# Designing a minibinder for a Sphingomonas head-tail joining protein

The target is a head-tail joining protein from an unclassified Sphingomonas.

Target sequence: MGFPDLRARLIDTTFVRFGEPATWNGIAAPVTIRFGTAGEDQKFSDSSFISQATTIRVRASEVSAPAEGDEVIVQSGPNAGTYRVIGEPTLDTKRVWPCDVKKIA

Starting binder sequence: HRNRFMQEFVDVALDLQEEIEKKGDTEMLIRLEERLEIVAKAAGKIDEKTINRIREATRGGKLEEALIAIEEYIQ

Computed backbone of the complex, before any changes:
């Protein structure tokens, strides 16, 4: 089994182990998202003032073309809420979309 | 909450492996390796032997072995 195949499997495993179910506006089936892990700059995310900017990740196999204004709903858990995509996401080399979002509800 | 440290370690390890695969510049490789050490220490539950396996496999270009070791770690 080559490196690209193993990497793809590991990426899927990370979504299974660390992801959360969500509803992505315009997608009929539920998707799995991962919230960002940029913990090193939590003081810059300004825990005292603005904590509404967040990154979520979703696989291209589940959402083929995320776009600014898309809404993502997390039904339960500590991240429950409604999020809106800010800016235009760019697909990474792992075929995952890291999306900047703002929690709107 | 322990899963956040595991997630950070795995994400940084994957980024480092990708940078090595694409033969990224030396400065970026150094920064990612330093980041990997920081997140490994922060995890607190990471088996030192497993961390060393992943680092040695990655540095030696044995990227398949590194991915398998990461997968075993998070399973």
């Amino acid at each position: 089994m080559g490196f690209p195949d193993l990497r793809a499997r590991l990426i899927d495993t990370t979504f299974v182990r660390f992801g959360e179910p969500a509803t992505w506006n315009g997608i009929a089936a539920p998707v799995t998202i991962r919230f960002g892990t940029a913990g090193e700059d939590q003081k810059f995310s300004d825990s005292s003032f603005i904590s509404q900017a967040t990154t979520i990740r979703v696989r291209a196999s589940e959402v083929s073309a995320p776009a600014e204004g898309d809404e993502v709903i997390v039904q339960s858990g500590p991240n429950a809420g409604t999020y809106r995509v800010i800016g235009e996401p760019t697909l990474d080399t792992k075929r995952v979309w890291p999306c900047d979002v703002k929690k709107i509800a | 909450h322990r899963n956040r440290f595991m997630q950070e370690f795995v994400d940084v390890a994957l980024d480092l492996q990708e940078e090595i695969e694409k033969k990224g510049d030396t400065e970026m490789l150094i920064r990612l390796e330093e980041r990997l050490e920081i997140v490994a220490k922060a995890a607190g539950k990471i088996d030192e032997k497993t961390i060393n396996r992943i680092r040695e496999a990655t540095r030696g270009g044995k990227l398949e072995e590194a991915l398998i070791a990461i997968e075993e770690y998070i399973q």

All structures and outcomes here are computed predictions, not measurements.

## Q75N

Would the binder be expected to bind better or worse after Q75N? Neither, it should be similar. The binder's last residue only grazes target R17, and the shorter asparagine grazes T13 and R17. Elsewhere, binder E8 gains a contact with target T37. Either amide seems adequate at this fringe, and the starting sequence remains the working design.

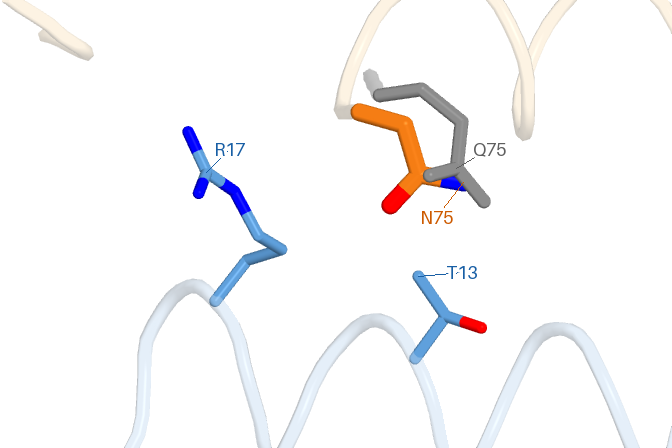
Q75N beside target T13 and R17, with the old side chain gray, the new one orange and target residues blue. Throughout, dashed lines are the polar contacts of just the one model drawn; the text counts only contacts that most of the models share.

## D15Y

Does D15Y favour predicted binding or disfavour it? Disfavours it. D15, on the binder's first helix, forms a salt bridge with target K94. The mutant cannot be placed reliably, so its contacts are unknown, but a bulky, neutral tyrosine probably makes a poor substitute for the charge partner. D15 stays.

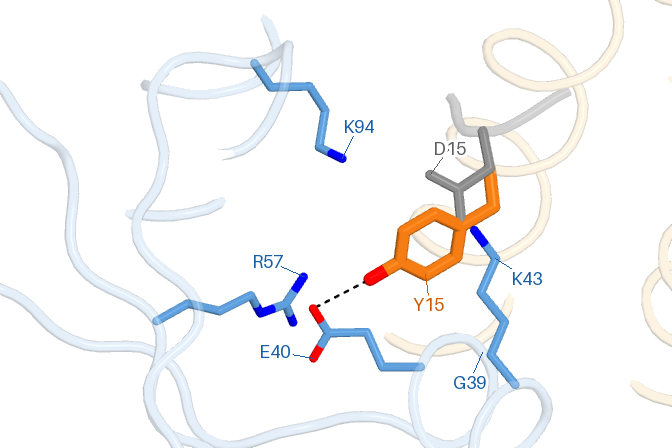
D15Y with target G39, E40, K43, R57 and K94.

## L67K

Would you keep the L67K mutant or drop it? Drop it; predicted binding suffers badly. L67, on the binder's fourth helix, nestles against target F3, L6 and R7. With lysine, no dependable arrangement emerges. The likely trouble is a positive charge pushed into a greasy patch, close to an arginine of like charge.

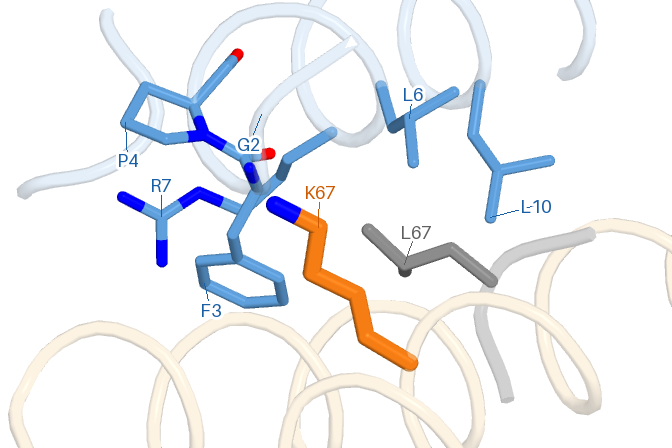
L67K laid onto the earlier design's pose, among target G2, F3, P4, L6, R7 and L10.

## E71K

Is binding predicted to be better or worse after E71K? Worse. One turn further along the fourth helix, E71 forms a salt bridge with target R9, hydrogen-bonds to T13 and rests against L10. The mutant's placement is uncertain, but reversing the charge presumably turns attraction to R9 into repulsion. The glutamate is retained.

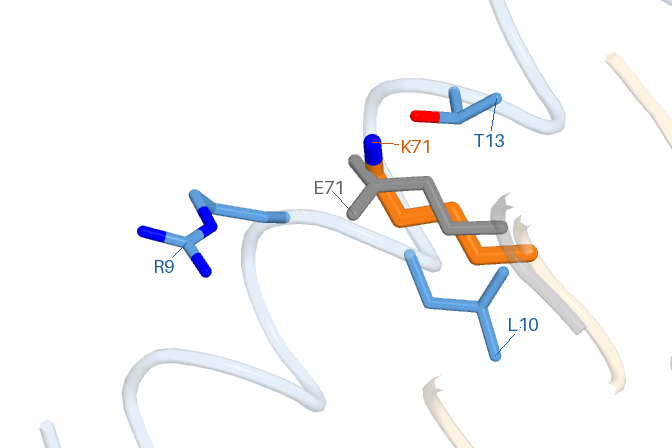
E71K with target R9, L10 and T13.

## E21N

Does E21N favour binding or disfavour it? Favours it, by prediction, and the mutant becomes the working design. E21, on the first helix, lies against target F3 and forms a salt bridge with R7. Asparagine keeps the F3 contact but gives up the bridge. Binder Q17 now also meets F3, while binder E18 loses its links to target T93 and K94.

A smaller, neutral residue may let the helix settle around F3, though the contacts do not clearly explain a gain that comes with lost salt bridges.

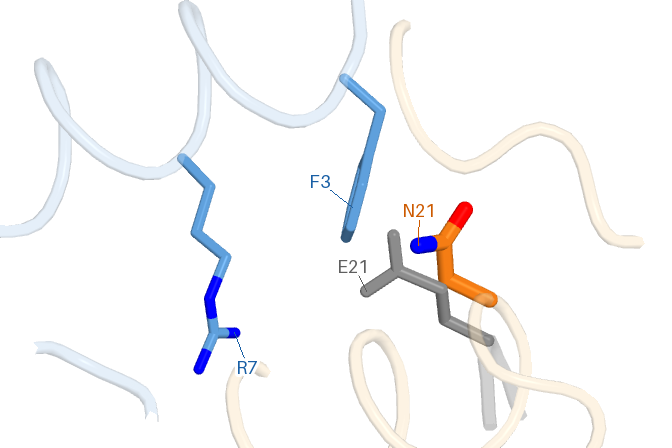
E21N with target F3 and R7.

## R35I

Should the R35I mutant be kept or dropped? Dropped; expected binding falls sharply, and the complex has no reliable geometry. R35, on the second helix, formed a salt bridge with target E40 at the start, but in the working design it merely brushes G39. So faint a contact does not explain the loss. Longer-range attraction, or the arginine's effect on the binder's own helix, may matter.

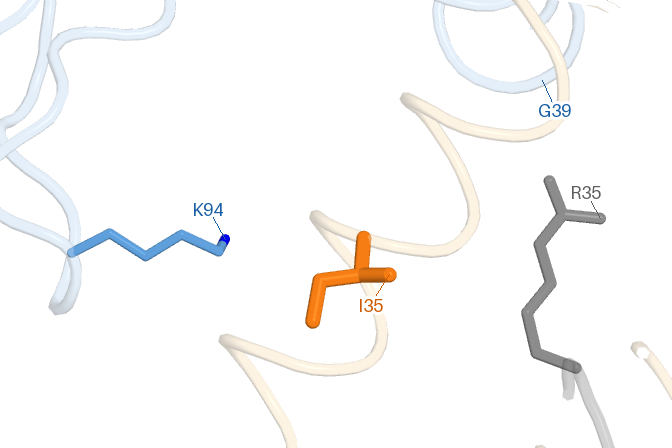
R35I laid onto the earlier design's pose, near target G39 and K94.

## E64F

Would the binder bind better or worse after E64F? Much worse, the prediction says. E64, on the fourth helix, lies against target F3 and L6 and hydrogen-bonds to the backbone of F3. The phenylalanine mutant finds no clear placement. Despite the hydrophobic neighbours, a rigid ring may fit poorly beside the target's N-terminus, and it cannot make that hydrogen bond. E64 stays.

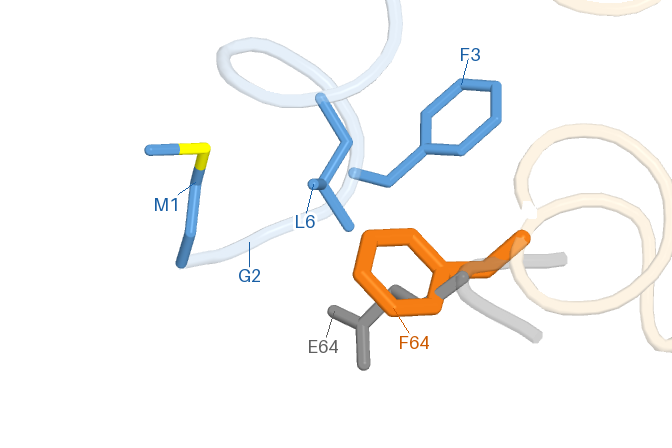
E64F laid onto the earlier design's pose, with target M1, G2, F3 and L6.

## E64H

Does E64H favour or disfavour modelled binding? Strongly disfavours it, so the change is discarded. Histidine is polar and can form hydrogen bonds, yet this mutant also lacks a trustworthy placement. Both rings remove a negative charge and a flexible chain, suggesting that polarity alone cannot replace glutamate's fit against target F3 and L6.

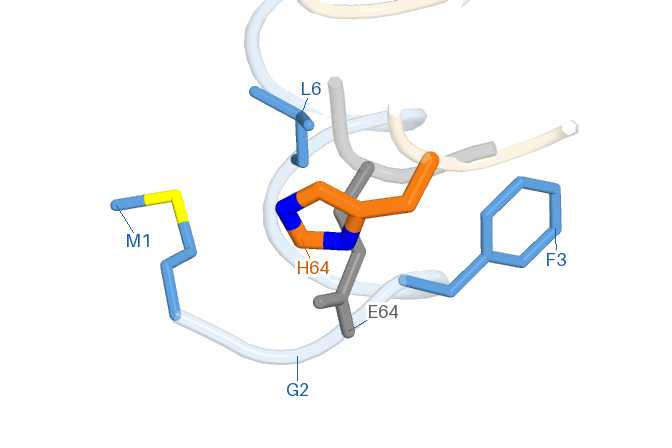
E64H with target M1, G2, F3 and L6.

## I74V

Would you keep I74V or drop it? Drop it; predicted binding suffers greatly. Near the end of the fourth helix, I74 fits against target T13, T14 and F18, while its backbone hydrogen-bonds to R17. Valine preserves that bond and touches R17 and F18, but loses both threonines. Binder N3 gains contact with target F18, and binder D11 loses its salt bridge to target R57. Valine, one carbon smaller, probably leaves the site underfilled.

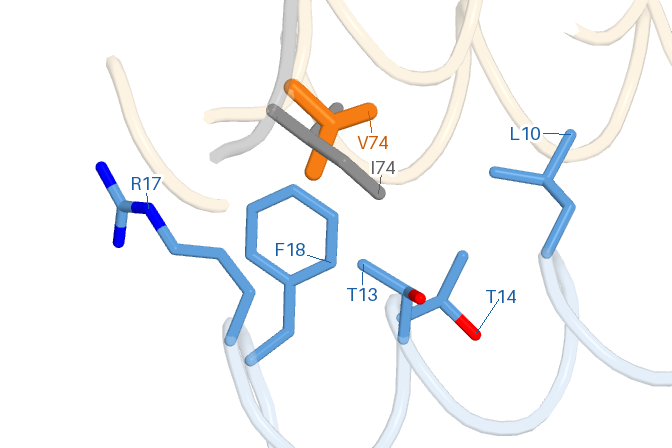
I74V with target L10, T13, T14, R17 and F18.

## L63E

Is the binder expected to bind better or worse after L63E? Worse, so leucine stays. On the fourth helix, L63 covers target F3, and glutamate trades that contact for a salt bridge with R7. Binder E18 regains its hydrogen bond to target T93, but binder L14, Q17 and E18 lose their close contacts with target L10, F3 and R7, respectively. The new charge pair apparently cannot repay the lost nonpolar contact.

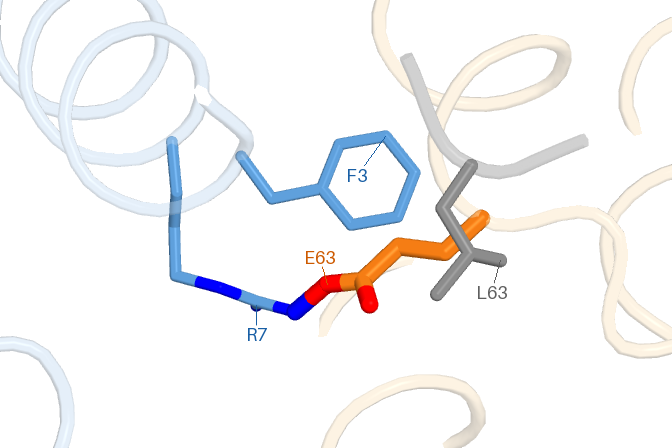
L63E with target F3 and R7.

## I74L

Does I74L favour predicted binding or disfavour it? Heavily disfavours it, and I74 remains. Leucine still touches target T13 and F18 and keeps the backbone bond to R17, but misses T14. Binder E64 and E71 lose their hydrogen bonds to the target's F3 backbone and T13, although binder E18 gains one to T93. Leucine matches isoleucine in size, so the position of the branch seems to matter.

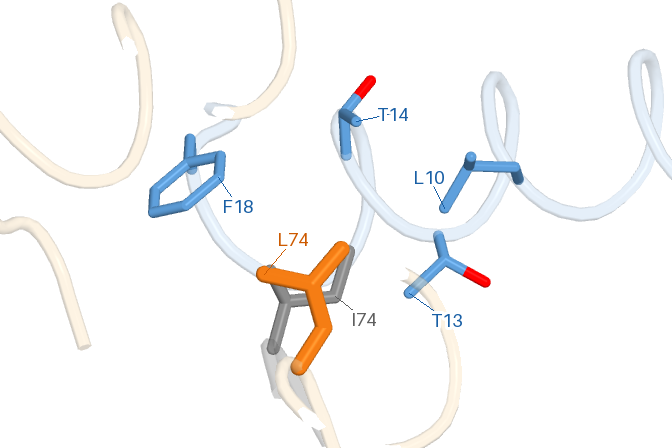
I74L with target L10, T13, T14 and F18.

## Q7E

Would you keep the Q7E mutant or drop it? Keep it; predicted binding improves, and the working design now carries Q7E/E21N. On the first helix, Q7 rests against target F18 and hydrogen-bonds to R34. Glutamate retains the F18 contact and turns the hydrogen bond into a salt bridge, while binder V10 also reaches F18. The benefit plausibly comes from adding a complementary charge with almost no change in shape.

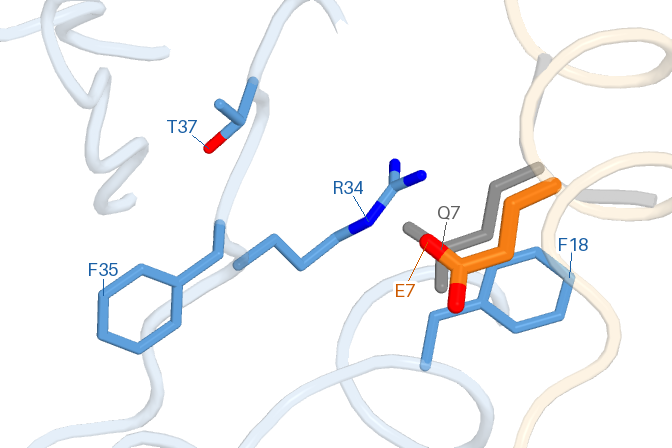
Q7E with target F18, R34, F35 and T37.

## I74L with E7 in place

With E7 present, would modelled binding be better or worse after I74L? Worse. Leucine again keeps target T13, F18 and the backbone bond to R17 while losing T14. Binder M6 also parts from target F18, and binder E71 loses its hydrogen bond to T13. The new salt bridge does not appear to offset the altered fit, so isoleucine stays.

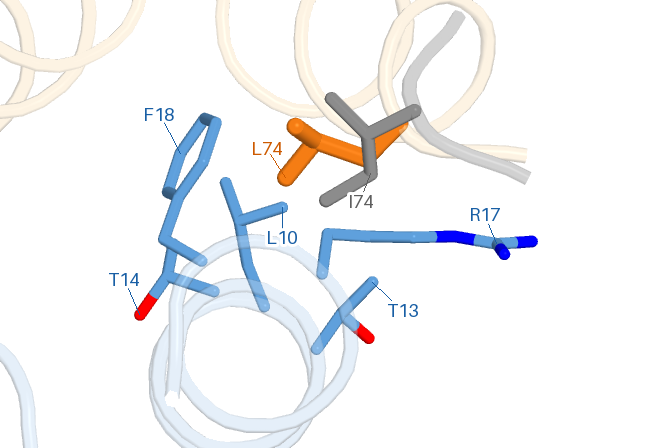
I74L in the Q7E/E21N design, with target L10, T13, T14, R17 and F18.

## L14I

Does L14I favour binding or disfavour it? Favours it, according to the prediction, so it joins the working design. L14, on the first helix, touches target L10, whereas isoleucine touches both L10 and I11. Branching closer to the backbone seems to suit this hydrophobic surface. The gain comes even though binder E64 loses its contact with target G2 and its hydrogen bond to the F3 backbone, so that bond is probably not the whole of E64's value.

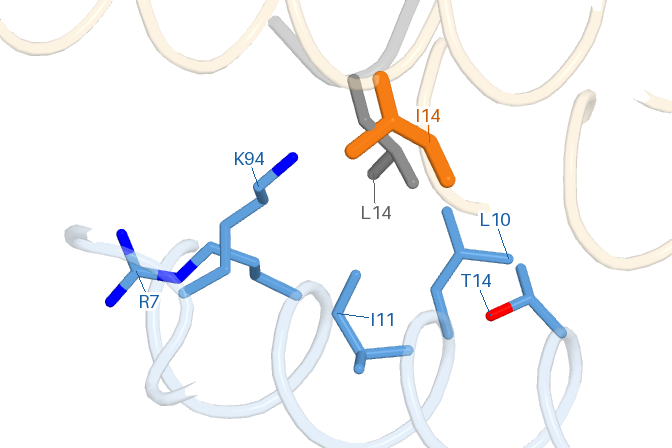
L14I with target R7, L10, I11, T14 and K94.

## I74L with E7 and I14 in place

On this background, would you keep I74L or drop it? Drop it; expected binding suffers badly. Leucine holds target T13, F18 and R17 as before but misses T14, and the contacts of binder M6 with F18 and binder E71 with T13 weaken or go. Every replacement tried at position 74 loses target T14, which suggests that isoleucine's reach toward it is important.

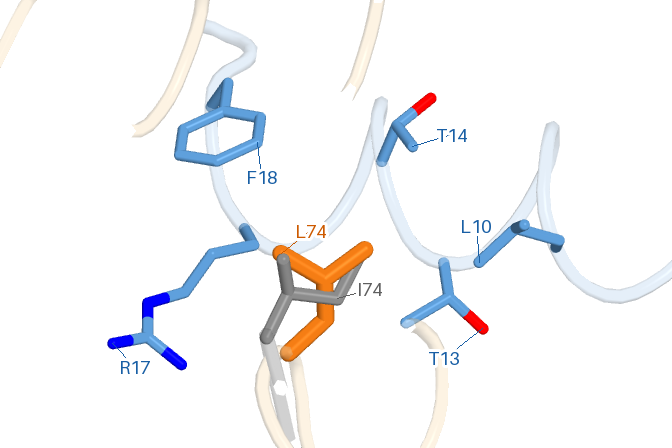
I74L in the Q7E/L14I/E21N design, with target L10, T13, T14, R17 and F18.

## I14Q

Would the binder be predicted to bind better or worse after I14Q? Far worse, with no dependable placement on the target. Glutamine puts a polar amide where isoleucine meets target L10 and I11. These nonpolar side chains offer no hydrogen bonds to replace those the amide makes with water, which probably makes it costly to bury. I14 is retained.

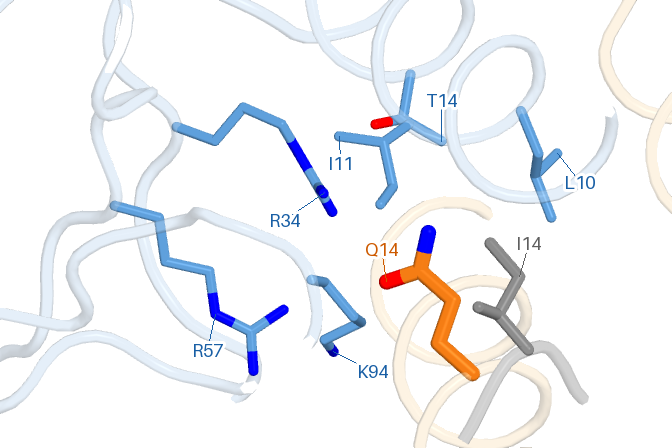
I14Q with target L10, I11, T14, R34, R57 and K94.

## K62R

Does K62R favour predicted binding or disfavour it? Neither, it seems. Position 62 lies in the loop before the binder's fourth helix, and neither lysine nor arginine makes a lasting contact with the target. The positive charge is also conserved, so little effect is unsurprising. The working design keeps K62.

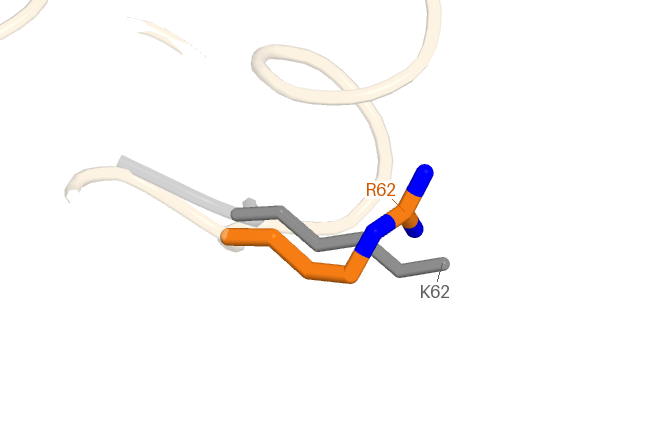
K62R, with no target residue close enough to be drawn.

## F5Y

Would you keep the F5Y mutant or drop it? Either way; predicted binding hardly shifts. Although position 5 is on the first helix, neither ring steadily engages the target, so the added hydroxyl has no evident partner there. The working design keeps F5.

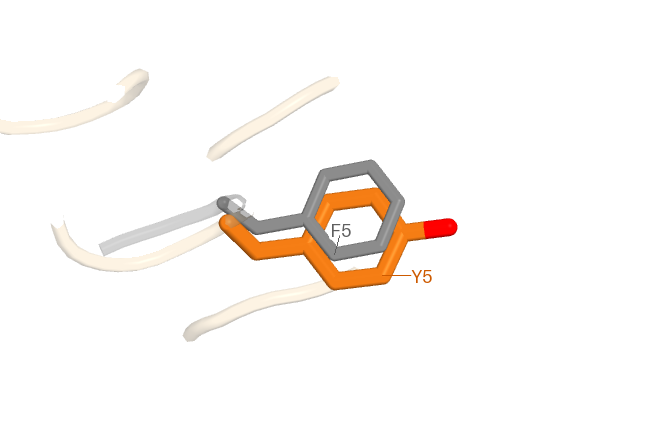
F5Y, with no target residue near enough to be shown.

## I68L

Is binding expected to be better or worse after I68L? Neither, it should be similar, and I68 stays. Both side chains touch target L6 from the fourth helix, so this site seems tolerant of a moved branch. Binder E71 loses its close fit against target R9 and its hydrogen bond to T13 at no apparent cost. Losing that bond is therefore unlikely to explain the I74L results by itself.

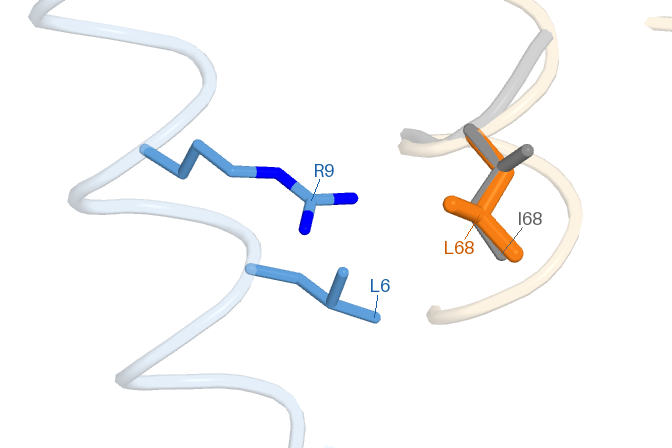
I68L with target L6 and R9.

## The design with Q7E/L14I/E21N

The best design carries Q7E/L14I/E21N. It is predicted to bind far better than the starting sequence, and its interface is modelled with confidence.

Final binder sequence: HRNRFMEEFVDVAIDLQEEINKKGDTEMLIRLEERLEIVAKAAGKIDEKTINRIREATRGGKLEEALIAIEEYIQ

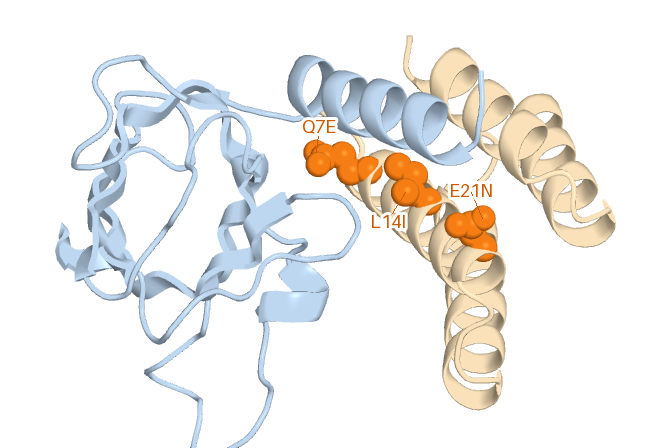
The whole final complex, with the target pale blue, the binder pale orange and the side chains that differ from the start as orange spheres.

## What does this target want from a binder?

The predictions favour close nonpolar cover of the target's helical stretch from F3 to F18, supplied by the binder's first and fourth helices. That means leucine at binder position 63 against target F3, and leucine at 67 against F3, L6, R7 and L10. Isoleucine is preferred at 14, against target L10 and I11, and at 74, against T13, T14 and F18. Binder M6, V10 and I70 add to this cover, though they were not varied.

Around that core, the predictions favour acidic side chains facing the target's basic ones: binder E7 with target R34, D15 with K94, and E71 with R9. Binder D11 also pairs with target R34 and R57, and binder E18 with R7. Beside target F3, binder position 21 does better with neutral asparagine than with glutamate, while 64 prefers glutamate to either ring tried. R35 is worth retaining, although its contacts do not show why.

The changes to avoid, by these predictions, are polar or charged residues at binder positions 14, 63 and 67, loss of the acid at 15 or 71, rings at 64, and even valine or leucine at 74. Conservative changes at 5, 62, 68 and 75 make little difference. An extra salt bridge appears to help where it preserves the nonpolar fit, as at position 7, but not where it displaces it, as at 63.